# Design review: a nanobody against TraF

The target is the conjugal transfer protein TraF from the Asgard group, possibly a single domain of it.

Target sequence: MLEWISQDIFPNFIRMNENVIAYFYSPQCGACKFQTPVLEQITSIFGNKIHIGQIDVMTNNRLAMEYGITATPTLMFFKKGKKVRFKFKGNRVDRLLGAQDFNRLRGVVNFLINMKII

Starting nanobody: EVQLVESGGGLVQPGGSLRLSCAASGVTLSTVAMGWFRQAPGKGREFVATHIVGGGGDRTNYADSVKGRFTISRDNAGNSVYLQMNSLRAEDTAVYYCLFQLSDGRLGGMILLYWGQGTQVTVSS

Computed backbone of the complex, before any changes:
């Protein structure tokens, strides 16, 4: 189940949970209509190994600006409170822009769960 | 390239009025939402008003703290958004920011966000 996260709660959300997806969303976002069900599937399969916070950029604009969010949907990934960078389509990135299909997200989530933080 | 120009801020006495404007240039995509946000000194940015563009009629939404005093509007071309601020109070003192949301249908319906640089409103006697 996706959790609605405010900008005031967000720091605690990423600190208290080992593996986090931050899902930046907006109500008028067509791609978000497709992205939300895929993320719900991810939570169903991975259970409590992954926590997905849904963040409305219209009401949480401070957080959106802090993380440089320029589009919705945008997915960012956190491990033990730290932003994760990873290789995606040959580039090192810290976020995914636009809607991502289930197989792609499953691969990224498996990577996130199995990575080690020193 | 999309550029936002905010204007209309300034110093005003309590009970006074100001009208903020935000003009977007370089817009080649469909504007689907516009909004105003504010940040008072030492506080977090808060929602003020949004204007959602719709075929059957536009929708507006306001923060409870400004409802009945502030009115958001746009021109018919959708490239400018306005905030009429009446009955201003000291608590309305803040930097006001506009936001434009543009639809990019070529990217699977992704929404692009453009933020203004802010205009100062000071309500002081």
């Amino acid at each position: 189940m996706l959790e609605w996260i405010s900008q005031d709660i967000f720091p605690n959300f990423i600190r208290m949970n080992e593996n986090v997806i931050a899902y930046f969303y907006s109500p008028q976002c067509g791609a978000c209509k497709f992205q939300t069900p895929v993320l719900e599937q991810i939570t169903s399969i991975f259970g409590n190994k992954i926590h997905i916070g849904q963040i409305d950029v219209m009401t949480n604009n401070r957080l959106a600006m802090e993380y440089g969010i320029t589009a919705t949907p945008t997915l960012m990934f956190f491990k033990k409170g730290k932003k994760v960078r990873f290789k995606f389509k040959g580039n090192r990135v810290d976020r995914l822009l636009g809607a991502q299909d289930f197989n792609r997200l499953r691969g990224v989530v498996n990577f996130l769960i199995n990575m080690k933080i020193i | 390239e999309v550029q936002l120009v905010e204007s209309g801020g300034g110093l005003v006495q309590p009970g006074g009025s100001l009208r903020l404007s935000c003009a977007a240039s370089g817009v080649t995509l469909s504007t689907v939402a516009m909004g105003w946000f504010r940040q008072a000194p030492g506080k977090g940015r808060e929602f003020v008003a949004t204007h959602i563009v719709g075929g059957g009629g536009d929708r507006t939404n306001y923060a409870d703290s400004v409802k009945g005093r502030f009115t958001i509007s746009r021109d018919n071309a959708g490239n400018s958004v306005y905030l009429q601020m009446n009955s201003l109070r000291a608590e309305d003192t803040a930097v006001y920011y506009c936001l434009f949301q543009l639809s990019d249908g070529r990217l699977g319906g992704m929404i692009l966000l453009y933020w203004g640089q802010g205009t100062q409103v000071t309500v002081s006697s």

The site combines target loops around Gln28, Met58, Thr72 and Leu97 with helical residues Ala31, Asn61 and Met65. The starting nanobody lays CDR3 against the loops, pairing its backbone with target Ala31, Thr70 and Thr72, while CDR2 and framework residues add packing.

All structures and binding outcomes here are computed from modelled interfaces, not measured. Numbering is sequential along each chain, not an antibody scheme. Substitutions are always in the binder, and each design is compared with the current lead, initially the starting nanobody.

## 1. G109T

G109T is predicted to lower affinity. Binder Gly109, in CDR3, forms a backbone hydrogen bond with target Ala31, whereas the threonine variant yields no reliable binding geometry. A branched side chain may crowd this close approach or restrict the backbone.

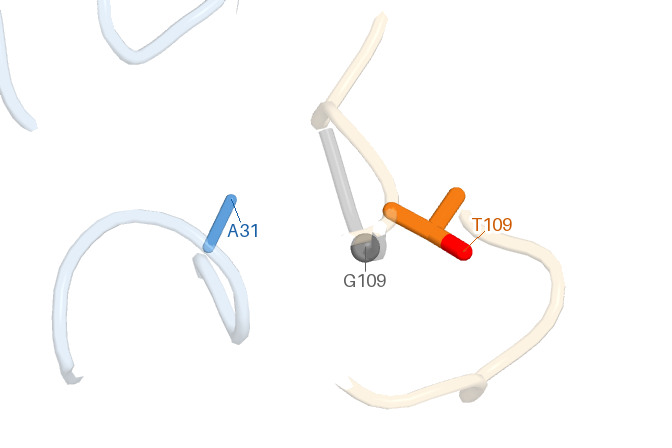
G109T near target Ala31, with the old side chain gray, the new one orange and target residues blue. Throughout, dashed lines are the polar contacts of just the one model drawn; the text goes by what most predictions agree on, which may be fewer bonds.

## 2. G109T/L113G

G109T/L113G is expected to make a looser binder, again without a dependable model of the complex. Glycine removes the CDR3 leucine side chain that lay against target Val57 and Thr70. That could cost packing, but G109T is already unfavorable alone, so the share due to L113G is unclear.

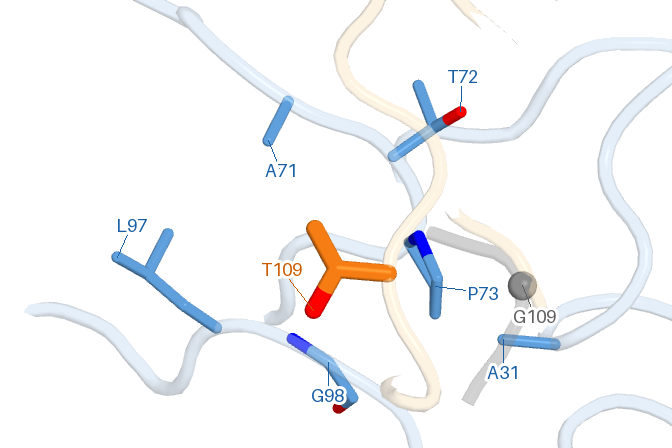
G109T, with the variant laid onto the earlier design's pose, near target Ala31, Thr72 and Leu97.

## 3. L99F

With L99F, predicted affinity is roughly maintained. CDR3 Leu99 has no consistent target contact, and phenylalanine only grazes target Asn61. Binder Phe37 shifts from target Asn61 to Met65, and binder Gln101 loses target Met58. The ring seems to rearrange contacts without net benefit, and the lead stands.

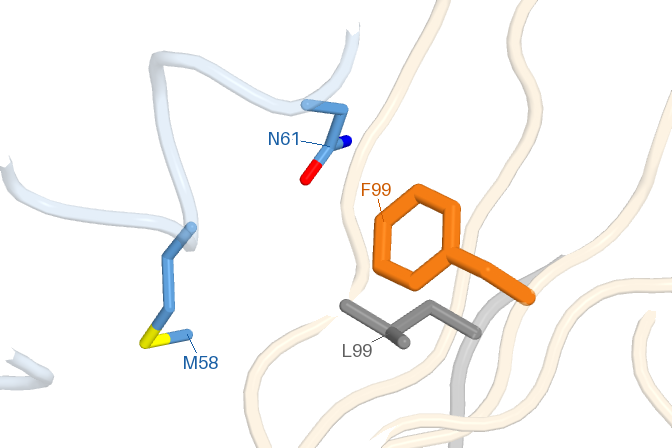
L99F beside target Met58 and Asn61.

## 4. V53I/I111N/L112Y

V53I/I111N/L112Y is predicted to bind more tightly, and becomes the current lead. In CDR2, Ile53 forms a backbone hydrogen bond to target Gln28, which valine only brushed. In CDR3, Asn111 replaces isoleucine's packing against that glutamine with a hydrogen bond to its backbone, keeping the contacts with target Cys29 and Thr72. Tyr112 rests against target Ala71, which leucine hardly reached.

Binder Leu99 also gains target Met58, and binder Gln101 bonds to target Ser26. Polar groups plausibly suit this loop's available backbone, but no single substitution can take the credit.

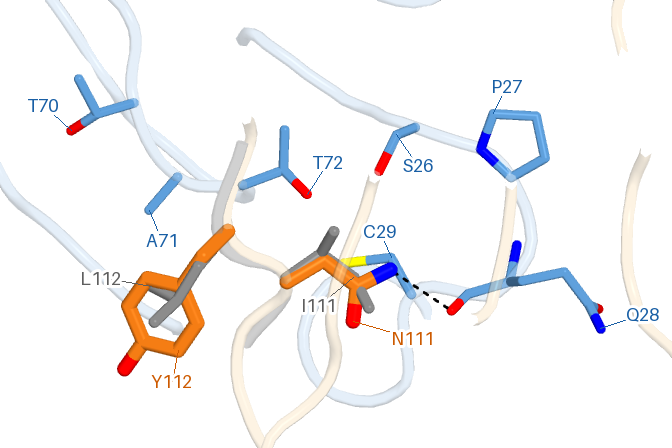
I111N and L112Y with target Ser26 to Cys29 and Thr70 to Thr72.

## 5. Q101M/G105Y/N111I

Q101M/G105Y/N111I is computed to bind far more weakly, and no trustworthy complex emerges. Within CDR3, methionine and isoleucine cannot reproduce the side-chain hydrogen bonds from Gln101 to target Ser26 and Pro27 or from Asn111 to target Gln28. Losing both polar groups may leave that loop unpartnered. Gly105 had no stable contact, though tyrosine could alter CDR3's shape.

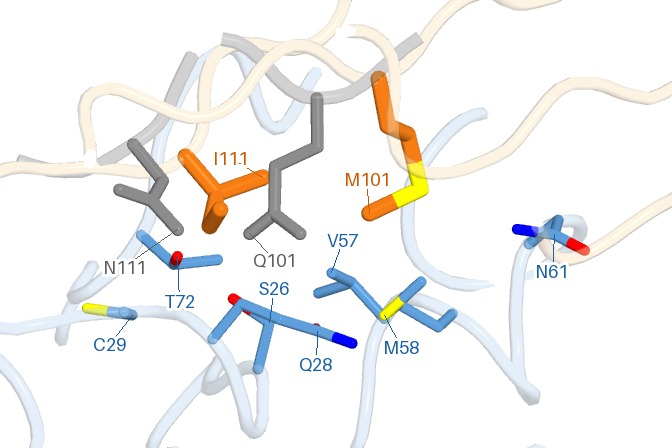
N111I and Q101M near target Ser26, Gln28, Cys29 and Met58.

## 6. S103E

Given S103E, the variant is expected to fall well short of the current lead. CDR3 Ser103 has no persistent target contact, and the glutamate variant cannot be placed with confidence. The contacts do not explain this large loss.

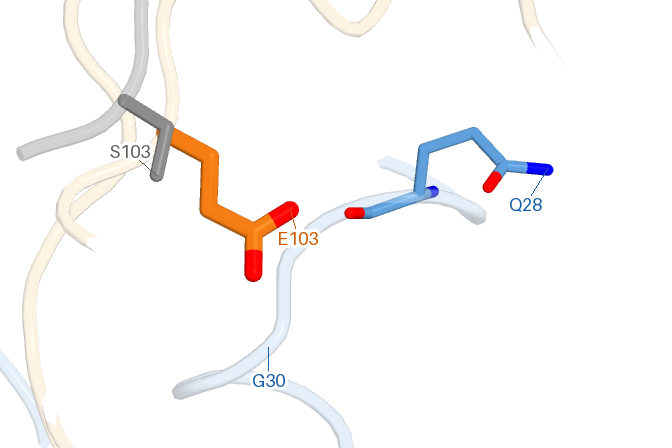
S103E near target Gln28 and Gly30.

## 7. L113W

L113W has much lower predicted affinity. Binder Leu113 fits against target Val57 and Thr70 while pairing with the latter's backbone. Tryptophan gives no credible bound arrangement, perhaps because its ring is too large to let the backbones meet.

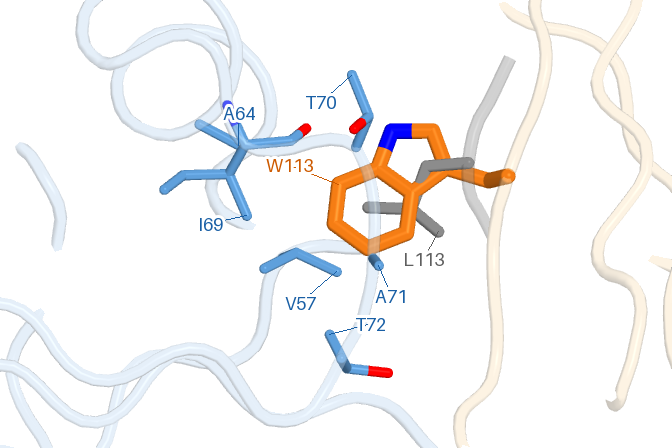
L113W among target Val57, Ile69, Thr70 and Thr72.

## 8. G108I

G108I is predicted to loosen binding. CDR3 Gly108 skims target Gly30, Ala31 and Phe34, and isoleucine makes fuller contact with the last two. Added packing therefore does not account for the result; a branched hydrophobic residue may fit the local backbone poorly.

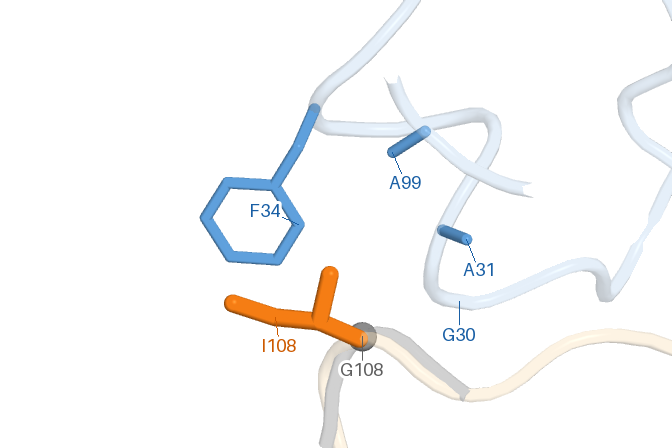
G108I beside target Gly30, Ala31 and Phe34.

## 9. Y112Q

Modelled affinity worsens sharply with Y112Q. Binder Tyr112 covers target Ala71, while the glutamine variant has no well-defined binding mode. A flexible amide is probably a poor replacement for a broad ring over this small nonpolar residue.

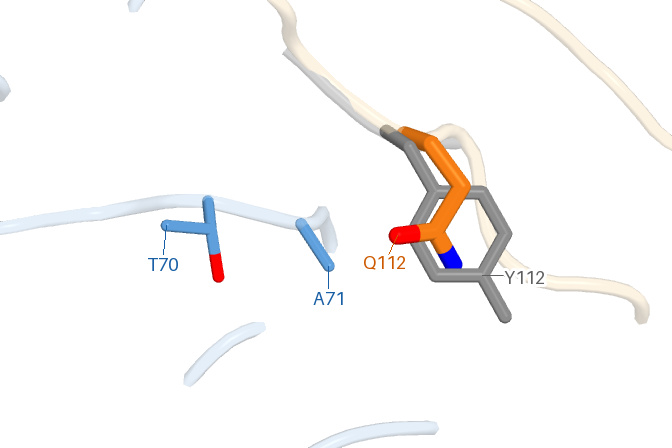
Y112Q next to target Thr70 and Ala71.

## 10. L99I/G109Y/N111R

L99I/G109Y/N111R is expected to bind much less tightly, and its placement is uncertain. It alters binder Leu99 at target Met58, Gly109 at target Ala31, and Asn111 at target Gln28, Cys29 and Thr72. Tyrosine and arginine may overfill positions where the backbones meet, although their effects cannot be separated from that of L99I.

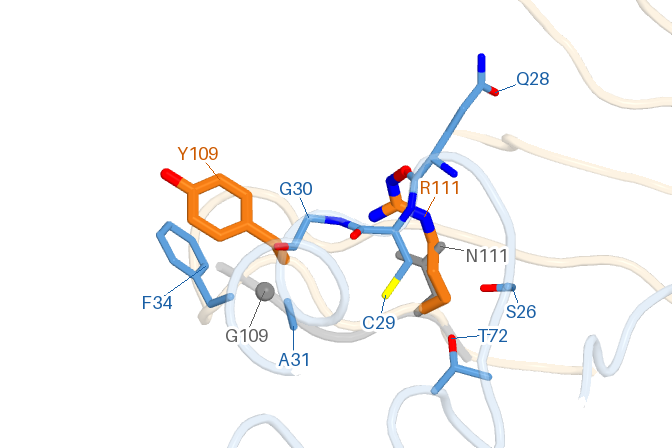
N111R and G109Y near target Gln28, Cys29, Ala31 and Thr72.

## 11. G54A/Q101I

G54A/Q101I is computed to bind more tightly and becomes the current lead. CDR2 Ala54, like glycine, only brushes target Gln28. Binder Ile101 gives up glutamine's hydrogen bonds and takes over from Leu99 against target Met58.

Binder Asn111 now bonds to target Ser26 and the Pro27 backbone, and binder Leu113 gains target Ala71. Position 101 can apparently be hydrophobic when Asn111 serves the polar loop, an option design 5 lacked. A contribution from G54A remains possible.

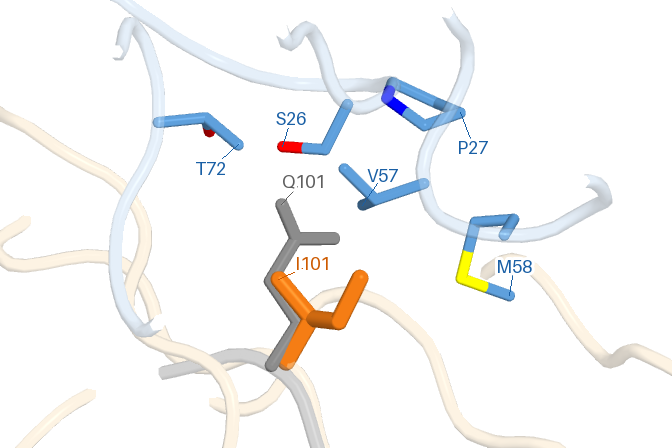
Q101I with target Ser26, Pro27 and Met58.

## 12. S103E

On this new background, S103E is again expected to fall short of the current lead, though less severely. Binder serine and glutamate both make only marginal contact with target Gln28. The repeated loss argues against glutamate here without revealing a cause.

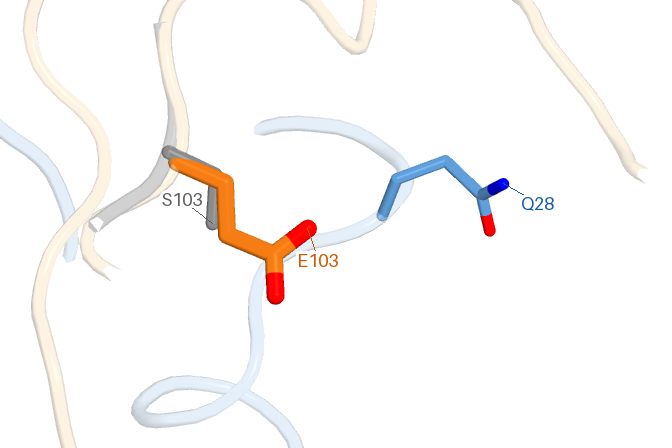
S103E beside target Gln28.

## 13. L113I

L113I has higher predicted affinity and becomes the current lead. Binder Ile113 keeps target Val57 and Thr70, including the backbone bond, and exchanges target Ala71 for Ile69. Framework Phe47 also gains target Thr59. Isoleucine's branching probably fits this hydrophobic patch better at the same size, and may favor an extended backbone.

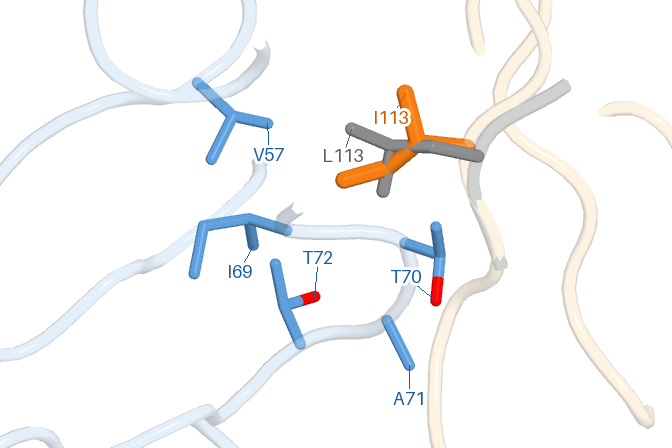
L113I among target Val57 and Ile69 to Thr72.

## 14. N111V/I113L

N111V/I113L is predicted to make a much looser binder. Binder Val111 contacts target Ser26 and Cys29 and keeps the Thr72 backbone bond, but loses asparagine's hydrogen bonds to Ser26, Pro27 and Gln28. Leu113 returns from target Ile69 to Ala71.

Binder Phe47, Thr50 and Ile52 also lose contacts, while Leu99 gains target Asn61 and Gly109 bonds to target Gly30. Reversing design 13 presumably explains part of the drop, and the missing amide probably adds to it.

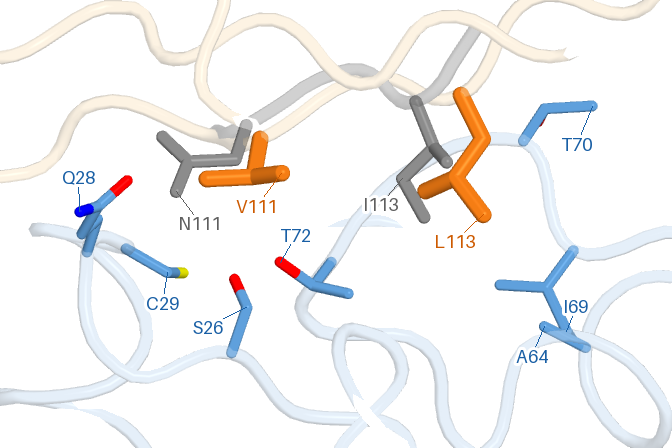
N111V and I113L with target Ser26, Gln28, Cys29, Ile69 and Thr70.

## 15. A33L/L99Q/N111V

With A33L/L99Q/N111V, modelled affinity worsens. CDR1 Leu33 contacts target Met58, as alanine did. Binder Gln99 only grazes target Asn61, where leucine also brushed Met58. Val111 again loses the side-chain hydrogen bonds, and binder Phe47, Thr50 and Ile52 shed the same contacts as before.

New contacts, including backbone hydrogen bonds to target Gln28 and Gly30, apparently do not compensate. With Ile113 retained, suspicion falls on N111V, though it is not isolated.

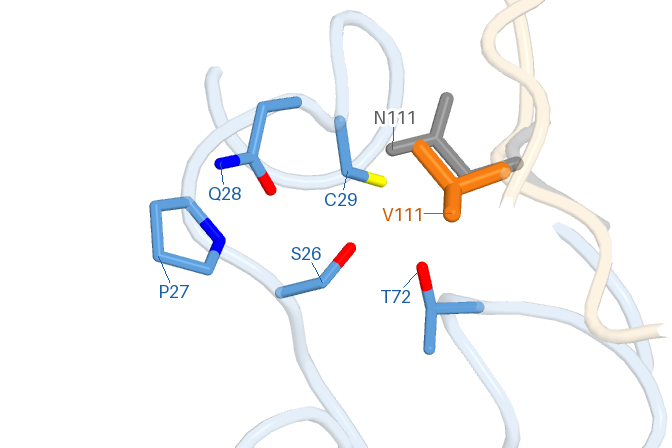
N111V near target Ser26 to Cys29 and Thr72.

## 16. G108D

G108D is expected to bind more tightly and becomes the current lead. Binder Asp108 lightly touches target Gly30 and Ala31, and glycine's faint contact with target Phe34 disappears. No new hydrogen bond or salt bridge explains the gain. A short polar side chain may suit this edge better than the isoleucine tried on an earlier lead.

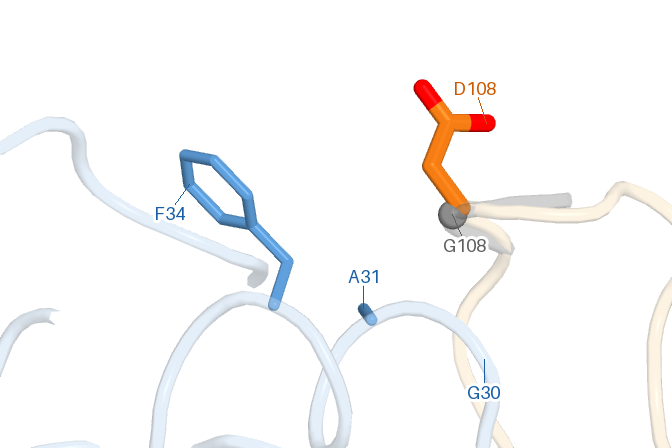
G108D near target Gly30, Ala31 and Phe34.

## The resulting nanobody

Design 16 is the overall best, carrying V53I/G54A/Q101I/G108D/I111N/L112Y/L113I. It is predicted to bind far better than the starting nanobody, with a confidently modelled interface.

Final sequence: EVQLVESGGGLVQPGGSLRLSCAASGVTLSTVAMGWFRQAPGKGREFVATHIIAGGGDRTNYADSVKGRFTISRDNAGNSVYLQMNSLRAEDTAVYYCLFILSDGRLDGMNYIYWGQGTQVTVSS

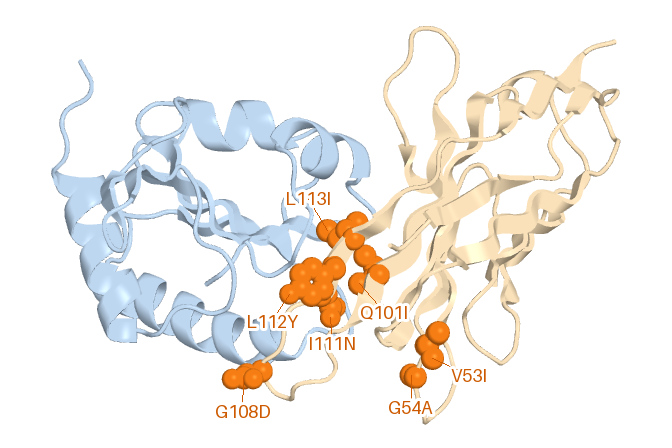
The whole final complex, with the target pale blue, the binder pale orange and side chains that differ from the start as orange spheres.

## What this target wants

The predictions favor a CDR3 whose backbone pairs with target Ala31, Thr72 and Thr70 through binder positions 109, 111 and 113. They support glycine at 109, asparagine at 111 to hydrogen-bond with target Ser26 to Gln28, tyrosine at 112 over target Ala71, and isoleucine at 113 against target Val57 and Ile69. Aspartate is favored at 108, for reasons the contacts leave open.

Around this core, the model surrounds target Met58 with binder Ala33, Thr50, Leu99 and Ile101, a largely nonpolar set. Binder Ile52 and Ile53 hold target Gln28. Binder Met110 covers target Thr72, Leu97 and Gly98, and framework Phe37, Arg45 and Trp115 meet the helix bearing target Asn61 and Met65, although these binder positions were never varied.

The predictions disfavor glutamate at binder position 103, isoleucine at 108, threonine at 109, glutamine at 112 and tryptophan at 113. Every design that replaces Asn111 also has weaker predicted binding, though always alongside other substitutions.